# Designing a minibinder against a DUF4783 domain

The surface this binder covers has two parts: a largely hydrophobic helix near the target's N-terminus, and the face of a β-sheet, where nonpolar side chains mix with polar and charged ones. The target is a DUF4783 domain-containing protein from Bacteroidota, and the binder is an 87-residue protein with three helices.

Target sequence: MDFMKHWILSICFIIAGFANANAQTETDMVVRALKTANPDLITTYLDDYVDMKLLDKDEVKNMSKNQAAMALKLFYSDNNIKGFEKVSDGGKGNLVYILGKLTTSGKSYSITVQLKQKNGTLYIITMRIS

Starting binder sequence: SPMEIERRFILGALKLLIEAIRQLIAELEEEGDPEDEEFLAKLRPFLEKFEEYEDVLENSDDPEEIQDALYNAKITSFELYEVVANS

Co-folded model of the target and the binder:
């Protein structure tokens, strides 16, 4: 049992960590915003509508920007989110992903952020925290 | 091309991953531990997604379909990693 889990973990790490060449400046700006753990700054990157999944709650699709911003601010406050560590980023065409970990007091949560580039600016379209 | 190099590498890794997930599911189902039912329910949709990506990477001639599969395989692999690591 544990052998298969370790094997799966290793393969997943290899796939998820595969390096890609992408537009770095805009992605780096969002990564830096995530590292601040400041939801007021992070939510400035939200698109007009986003899909959001927070832990064990059901995914809410097509959340308005204001609803998503409020949900994210409460999540950061309720869970004492203090930082972000990037694991990987990449993309295709106008789509970008950022994969990483949110840090709290001795715990971490995994976060997947998907963004779409519109007129040279990145906007968050999906956020999943688990 | 860079896409073809990535396609060959990721396709090979997906074949290994799919087989490993199938083996884990089979082992958990054989044991029949009720505590594993939620974990199994999480694994099965991941297996289906990876099977879809593998099929596209092996059989598609459409560069957009190939790029979509490569993009999603990385995100899905990261998410599976977290499910297994926290199990």
């Amino acid at each position: 049992m544990d052998f298969m889990k370790h094997w799966i973990l290793s393969i997943c790490f290899i796939i998820a960590g595969f390096a890609n060449a992408n537009a770095q400046t805009e992605t780096d700006m969002v990564v830096r915003a995530l590292k601040t753990a400041n939801p007021d700054l992070i939510t400035t990157y939200l698109d007009d509508y986003v899909d959001m999944k927070l832990l064990d709650k059901d995914e809410v699709k097509n959340m308005s920007k204001n609803q998503a911003a409020m949900a994210l601010k409460l999540f950061y406050s309720d869970n004492n989110i203090k930082g972000f560590e990037k694991v990987s980023d990449g993309g295709k065409g106008n789509l970008v992903y950022i994969l990483g970990k949110l840090t709290t007091s001795g715990k971490s949560y995994s976060i997947t952020v998907q963004l779409k580039q519109k007129n040279g600016t990145l906007y968050i379209i999906t956020m999943r925290i688990s | 091309s860079p896409m073809e190099i990535e396609r060959r590498f990721i396709l090979g890794a997906l074949k290994l991953l799919i087989e490993a997930i199938r083996q884990l599911i089979a082992e958990l189902e054989e044991e029949g531990d009720p505590e594993d039912e939620e974990f199994l329910a999480k694994l099965r949709p991941f297996l289906e997604k990876f099977e879809e990506y593998e099929d596209v990477l092996e059989n598609s001639d459409d560069p957009e379909e190939i790029q979509d599969a490569l993009y999603n395989a990385k995100i899905t692999s990261f998410e599976l990693y977290e499910v297994v690591a926290n199990s």

Binder helix 1 lies along the target helix, meeting Met4, Ile8, Ile11, Cys12 and Ile15, and reaches Phe18 in the loop beyond. Helix 2 touches the target's Lys5. Helix 3 contacts both the target helix and the sheet, including Tyr97, Leu99 and Ser110.

All structures here are computed, and every change in binding reflects a model's assessment of the interface, with nothing measured. Each variant is compared with the parent sequence, meaning the best design up to that point.

## 1. Ser77 to Ala

Mutating Ser77 to Ala looks like a wash for predicted binding. This helix 3 residue rests against Cys12 and Ile15 of the target helix, and alanine keeps both contacts. The hydroxyl therefore seems dispensable, with a methyl group enough for this nonpolar spot. The parent sequence keeps serine.

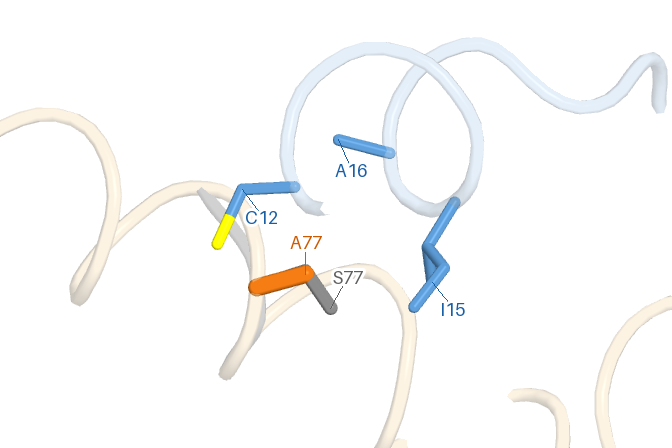
Ser77 to Ala beside target Cys12, Ile15 and Ala16, with the old side chain in gray, the new one in orange and the target's residues in blue. The close-ups each come from a single predicted structure, whose polar contacts are dashed; the discussion ignores those that don't recur across predictions.

## 2. Glu79 to Asp

The prediction is that Glu79 to Asp leaves binding about the same. Glutamate, on helix 3, forms a salt bridge with the target's Arg128. Aspartate is one carbon shorter and only grazes Arg128 and Thr112, while the binder's packing shifts a little elsewhere. Losing the bridge at no clear cost suggests that it contributes little, as is common for ion pairs that compete with water. Glu79 stays.

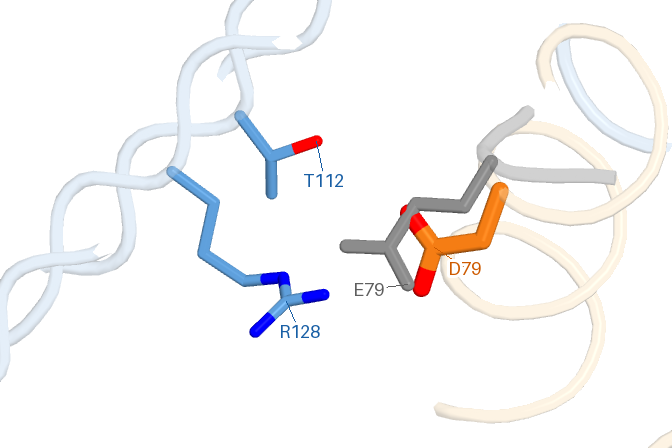
Glu79 to Asp near target Thr112 and Arg128.

## 3. Ala13 to Leu and Ser77 to Trp

Together, Ala13 to Leu and Ser77 to Trp appear detrimental to predicted binding. In the parent sequence, Ala13 on helix 1 and Ser77 on helix 3 both touch the target's Ile15. The variant cannot be placed reliably on the target, so there are no new contacts to interpret. Crowding is plausible when two small residues grow around the same partner, but this variant cannot separate their effects. Neither mutation is kept.

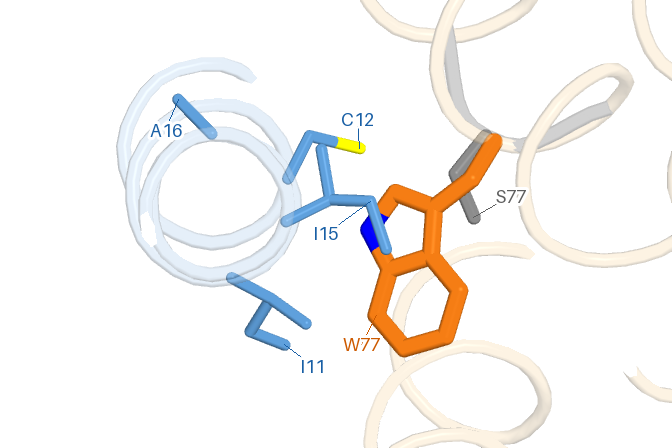
Ser77 to Trp, one of this variant's two mutations, with target Ile11, Cys12, Ile15 and Ala16.

## 4. Ser77 to Trp

On its own, the Ser77 to Trp mutant looks like a large step backward in modelled binding. Again the position of the binder is uncertain. Serine fits against the target's Cys12 and Ile15, as does alanine, and the likely problem is that an indole ring has no room there. This mutation is enough to disrupt the predicted complex without Leu13, whose own effect remains unknown. Ser77 is retained.

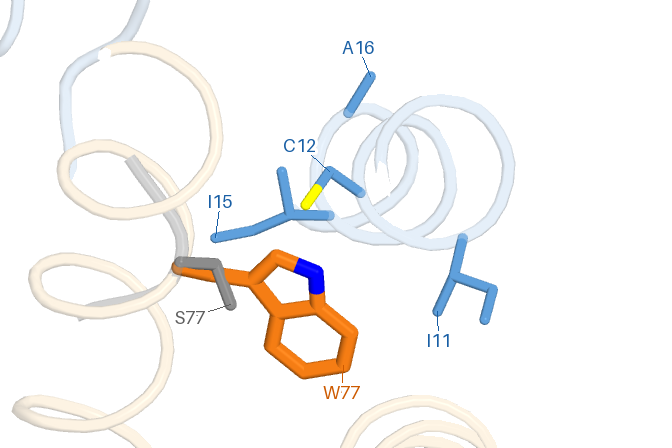
Ser77 to Trp beside target Ile11, Cys12, Ile15 and Ala16.

## 5. Phe78 to Trp

Phe78 to Trp is expected to strengthen binding. On helix 3, phenylalanine lies against Val87, Leu99, Gly100 and Ser110 of the target sheet. Tryptophan keeps these contacts, adds Lys101, and reaches Phe13 and Ala16 on the target helix. It also forms a hydrogen bond to the backbone of the target's Ile111, which a phenyl ring cannot offer.

The larger ring seems to fill the space between helix and sheet, outweighing the loss of a salt bridge between binder Glu82 and target Lys101. Notice how differently adjacent positions respond to the same side chain. Trp78 enters the parent sequence.

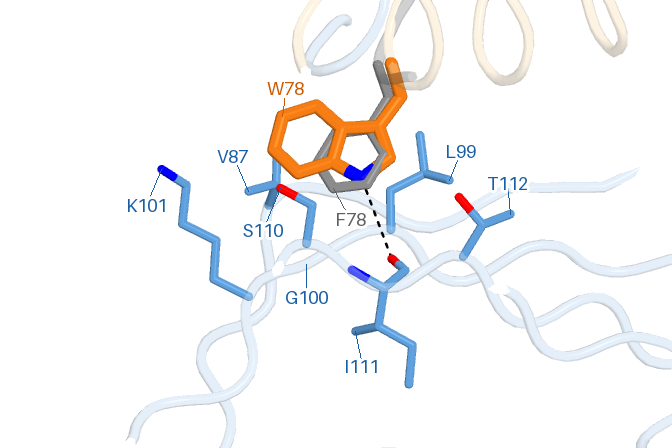
Phe78 to Trp among target Val87, Leu99, Gly100, Lys101, Ser110 and Ile111.

## 6. Leu24 to Ile

Leu24 to Ile appears inconsequential for predicted binding. This helix 1 residue keeps its contact with the target's Ile8 and trades Met4 for Met1. The two side chains match in size and hydrophobicity, and the end of the target helix apparently accommodates either branching pattern. The parent sequence keeps leucine.

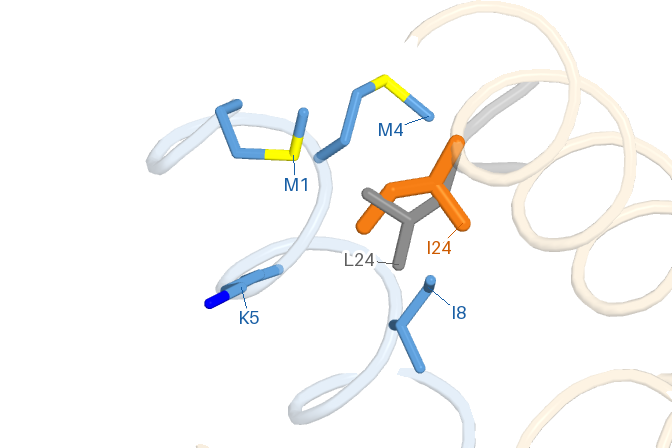
Leu24 to Ile near target Met1, Met4, Lys5 and Ile8.

## 7. Trp78 to His

The Trp78 to His mutant is a step backward in the model. Histidine makes hydrogen bonds to the target backbone at Gly100 and Ile111, but its packing shrinks to Leu99 and Gly100, and it no longer reaches the target helix. The salt bridge from binder Glu82 to target Lys101 returns without making up the difference. Hydrogen bonding alone seems insufficient here, and the broad nonpolar surface of the indole probably matters too. Trp78 stays.

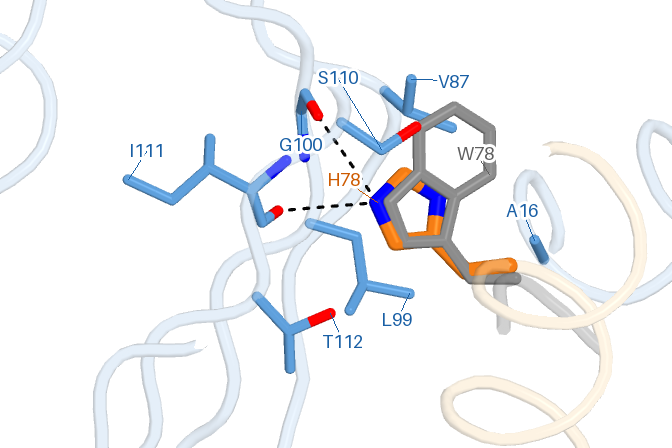
Trp78 to His with target Ala16, Val87, Leu99, Gly100, Ser110 and Ile111.

## 8. Glu82 to Gly

Glu82 to Gly is predicted to strengthen binding greatly. Glutamate, late in helix 3, hydrogen-bonds to the target's Ser110 and lies against Ser110 and Ser130. Glycine bonds to Ser110 through its backbone instead. Elsewhere, binder Ile75 gains contact with target Thr112, and binder Lys42 forms a salt bridge with target Asp56, although binder Glu38 also comes near that acidic residue.

Glycine usually destabilizes a helix, so what might repay that cost? These distant changes suggest that removing the side chain lets the binder settle closer to the sheet. Gly82 is carried forward.

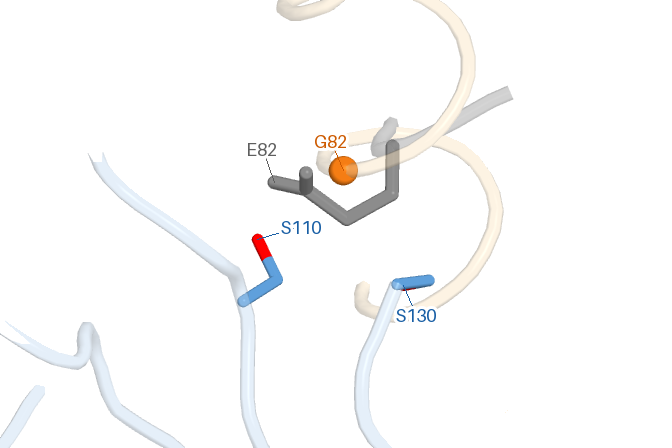
Glu82 to Gly beside target Ser110 and Ser130.

## 9. Trp78 to Phe

Reverting Trp78 to Phe appears highly detrimental to modelled binding. Phenylalanine still touches the target's Ala16, Val87, Leu99, Gly100 and Ser110, but loses Phe13, Lys101 and the backbone hydrogen bonds to Gly100 and Ile111. The binder's backbone also gives up its bonds from Gly82 to target Ser110 and from Glu79 to target Ser130. Tryptophan thus seems to hold this whole stretch of helix 3 against the sheet, and it remains in the parent sequence.

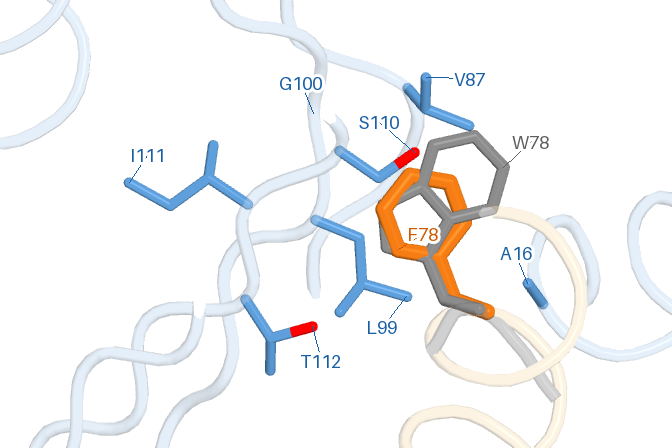
Trp78 to Phe with target Ala16, Val87, Leu99, Gly100, Ser110 and Ile111.

## 10. Glu6 to Ala and Tyr71 to Met

The mutant combining Glu6 to Ala with Tyr71 to Met looks like a setback for predicted binding. On helix 1, alanine preserves the contact with target Phe18. On helix 3, methionine keeps the target's Leu95 and Tyr97, but loses Gly91, Lys92 and the hydrogen bond to Gln114. A flat ring tipped with a hydroxyl may suit this mixed patch better than a flexible thioether. The contacts point toward position 71, but neither mutation is tested alone, and both are dropped.

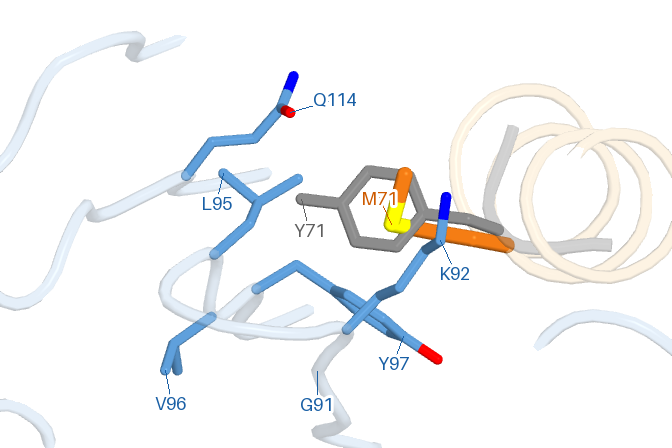
Tyr71 to Met against target Gly91, Lys92, Leu95, Tyr97 and Gln114.

## 11. Glu64 to Asp

By the prediction, Glu64 to Asp leaves binding essentially unchanged. Neither side chain makes a lasting contact with the target from this early position in helix 3. With the charge preserved and no partner to lose, shortening it has little to disturb. Glu64 stays.

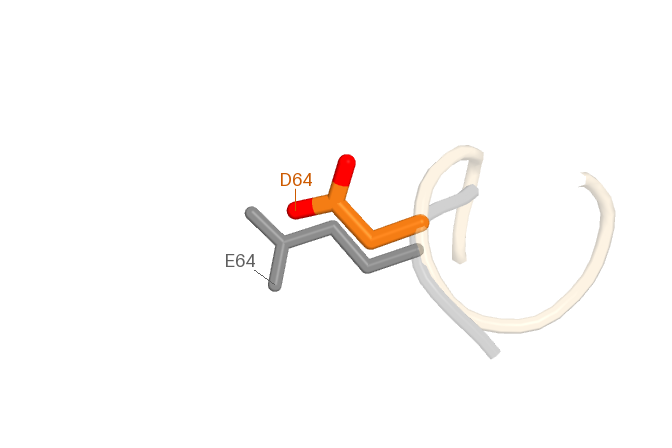
Glu64 to Asp, with no target residue close enough to be drawn.

## 12. Glu27 to Asp and Gly82 to Asn

Glu27 to Asp, made with Gly82 to Asn, appears harmful to computed binding. On helix 1, aspartate is no longer close to the like charge of target Asp2 and just brushes Met4. Asparagine at 82 hydrogen-bonds to the target's Ser110 and rests against it, much as glutamate does.

The contacts that arrive with glycine disappear, including binder Ile75 with target Thr112 and binder Lys42 with target Asp56. This fits the idea that a side chain at 82 acts as a spacer, though Asp27 may share the responsibility. The parent sequence is unchanged.

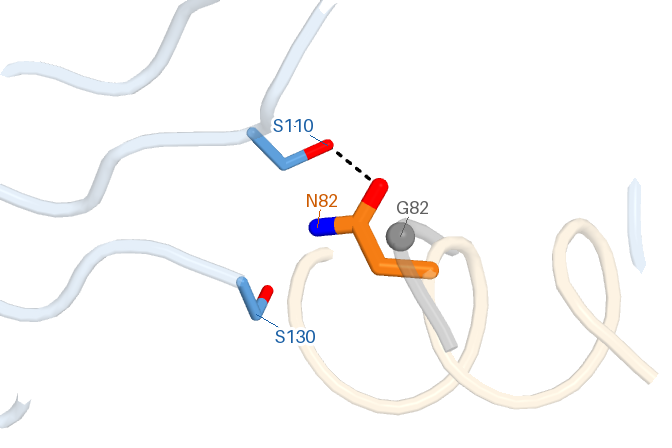
Gly82 to Asn beside target Ser110 and Ser130.

## 13. Glu38 to Lys and Gln67 to Glu

The mutant carrying Glu38 to Lys and Gln67 to Glu looks like an improvement in predicted binding. On helix 2, lysine replaces a likely repulsion from target Asp56 with a salt bridge. On helix 3, Gln67 only skims the target's Lys92, whereas glutamate settles against it, though without a salt bridge. Binder Trp78 also gains contact with target Thr112.

Both mutations put a complementary charge near a charged target residue, a reasonable explanation for the gain, but their shares cannot be separated. Both join the parent sequence.

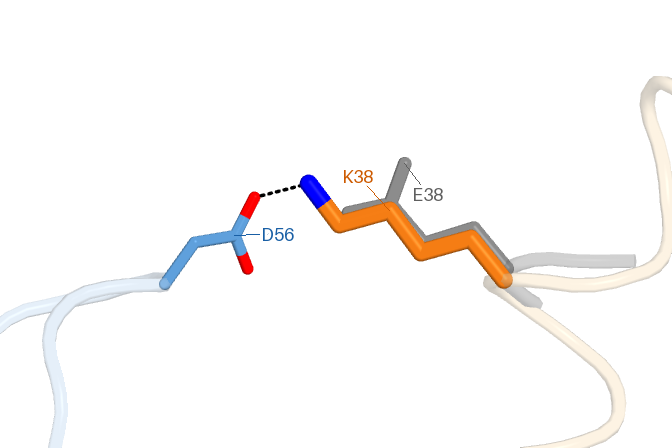
Glu38 to Lys near target Asp56.

## 14. Ala85 to Met

Ala85 to Met is expected to make little difference to binding. Near the end of helix 3, alanine scarcely reaches the target's Leu9, while methionine lies against it. The extra contact brings no clear benefit, perhaps because ordering a flexible side chain at the rim costs about what it earns. Ala85 is retained.

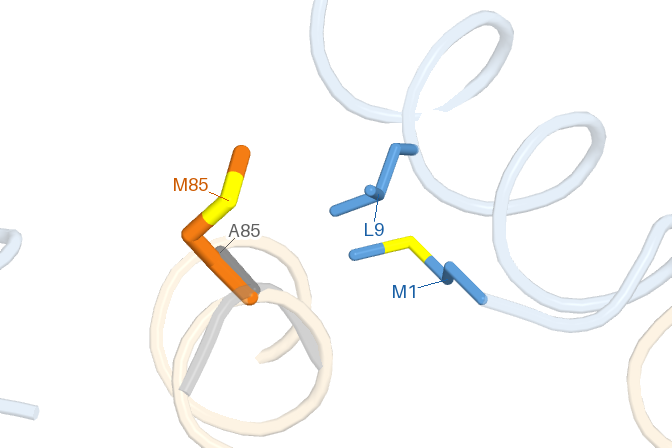
Ala85 to Met near target Met1 and Leu9.

## 15. Ser77 to Leu

Ser77 to Leu appears severely detrimental to predicted binding. In the current parent sequence, serine touches the target's Cys12 and Ile15 and hydrogen-bonds to the backbone of Ala16. Leucine touches the same residues but loses the bond. Despite some new contacts elsewhere, binder Phe9, Ile10 and Lys74 lose their packing with target Ile14, Phe18 and Ile15, respectively.

Since alanine is tolerated in the starting design and tryptophan is not, size is a likelier cause than the missing hydroxyl. Leucine probably wedges the helices apart. Ser77 stays.

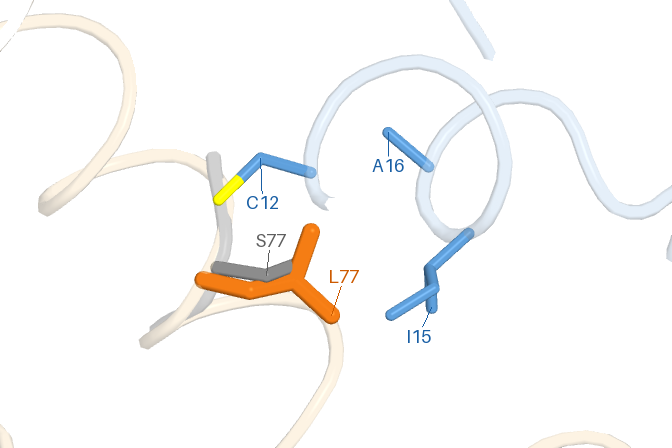
Ser77 to Leu against target Cys12, Ile15 and Ala16.

## 16. Trp78 to Phe and Gly82 to Ser

Pairing Trp78 to Phe with Gly82 to Ser looks like a major step backward in modelled binding. Phenylalanine loses the target's Phe13, Lys101 and Thr112, along with the backbone bonds to Gly100 and Ile111. Serine keeps a hydrogen bond to target Ser110. Because Phe78 alone brings a large predicted loss in variant 9, it could account for this result, and we learn little about serine. Neither mutation is kept.

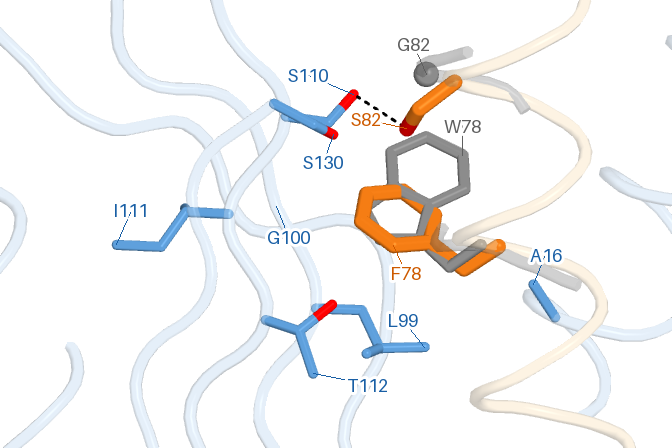
Trp78 to Phe and Gly82 to Ser with target Ala16, Leu99, Gly100, Ser110, Ile111 and Ser130.

## 17. Asn86 to Asp

The prediction is that Asn86 to Asp weakens binding. At the end of helix 3, asparagine lightly touches the target's Lys107, Ser108, Tyr109 and Ser130. Aspartate forms a salt bridge with Lys107, but binder Ile75 and Trp78 lose target Thr112, and the backbone of binder Glu79 loses its bond to target Ser130. The new ion pair may pull the helix away from a better fit on the sheet. Asn86 stays.

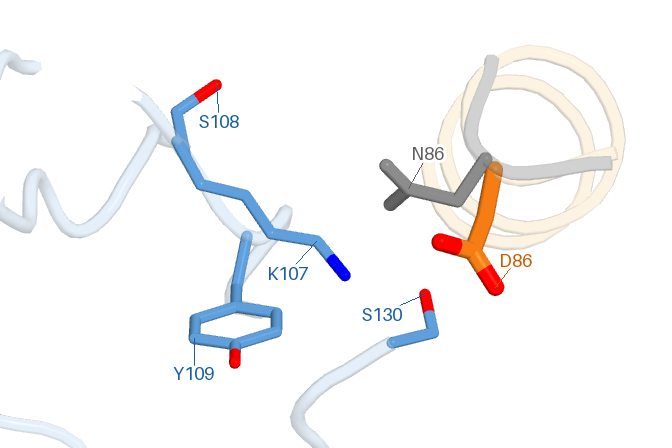
Asn86 to Asp near target Lys107, Ser108, Tyr109 and Ser130.

## What this target asks of a binder

The best design is variant 13, which differs from the start by Glu38 to Lys, Gln67 to Glu, Phe78 to Trp and Glu82 to Gly. Its predicted binding is far better than that of the starting design, and its interface is modelled with confidence.

Final binder sequence: SPMEIERRFILGALKLLIEAIRQLIAELEEEGDPEDEKFLAKLRPFLEKFEEYEDVLENSDDPEEIEDALYNAKITSWELYGVVANS

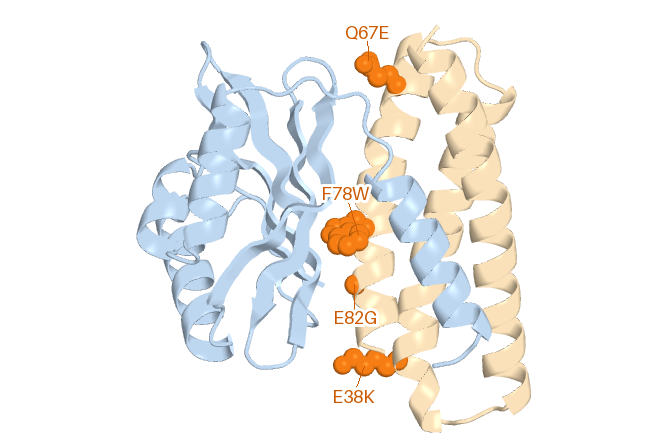
The final complex, with the target in pale blue, the binder in pale orange and the side chains that differ from the start as orange spheres.

The predictions favor a close fit between binder helix 3 and the region where the target's helix meets its sheet. Position 78 calls for tryptophan, which combines broad packing with hydrogen bonding to the target backbone. Position 77 needs a small residue, such as serine or alanine, and position 82 does best with glycine among the residues tried.

Around this center, the models retain a nonpolar face along the target helix, including binder Phe9, Ile10, Leu17, Leu24, Leu80 and Tyr81, though most of these are untested. Evidence from paired mutations supports Tyr71 on the sheet, a positive charge at 38 facing target Asp56, and a negative charge at 67 facing target Lys92. Conservative changes at 24, 64 and 79, or methionine at 85, make little predicted difference.

The predictions argue against bulk at 77, smaller rings at 78, a return to glutamate at 82, and aspartate at 86, where a new salt bridge comes at the expense of contacts nearer the center.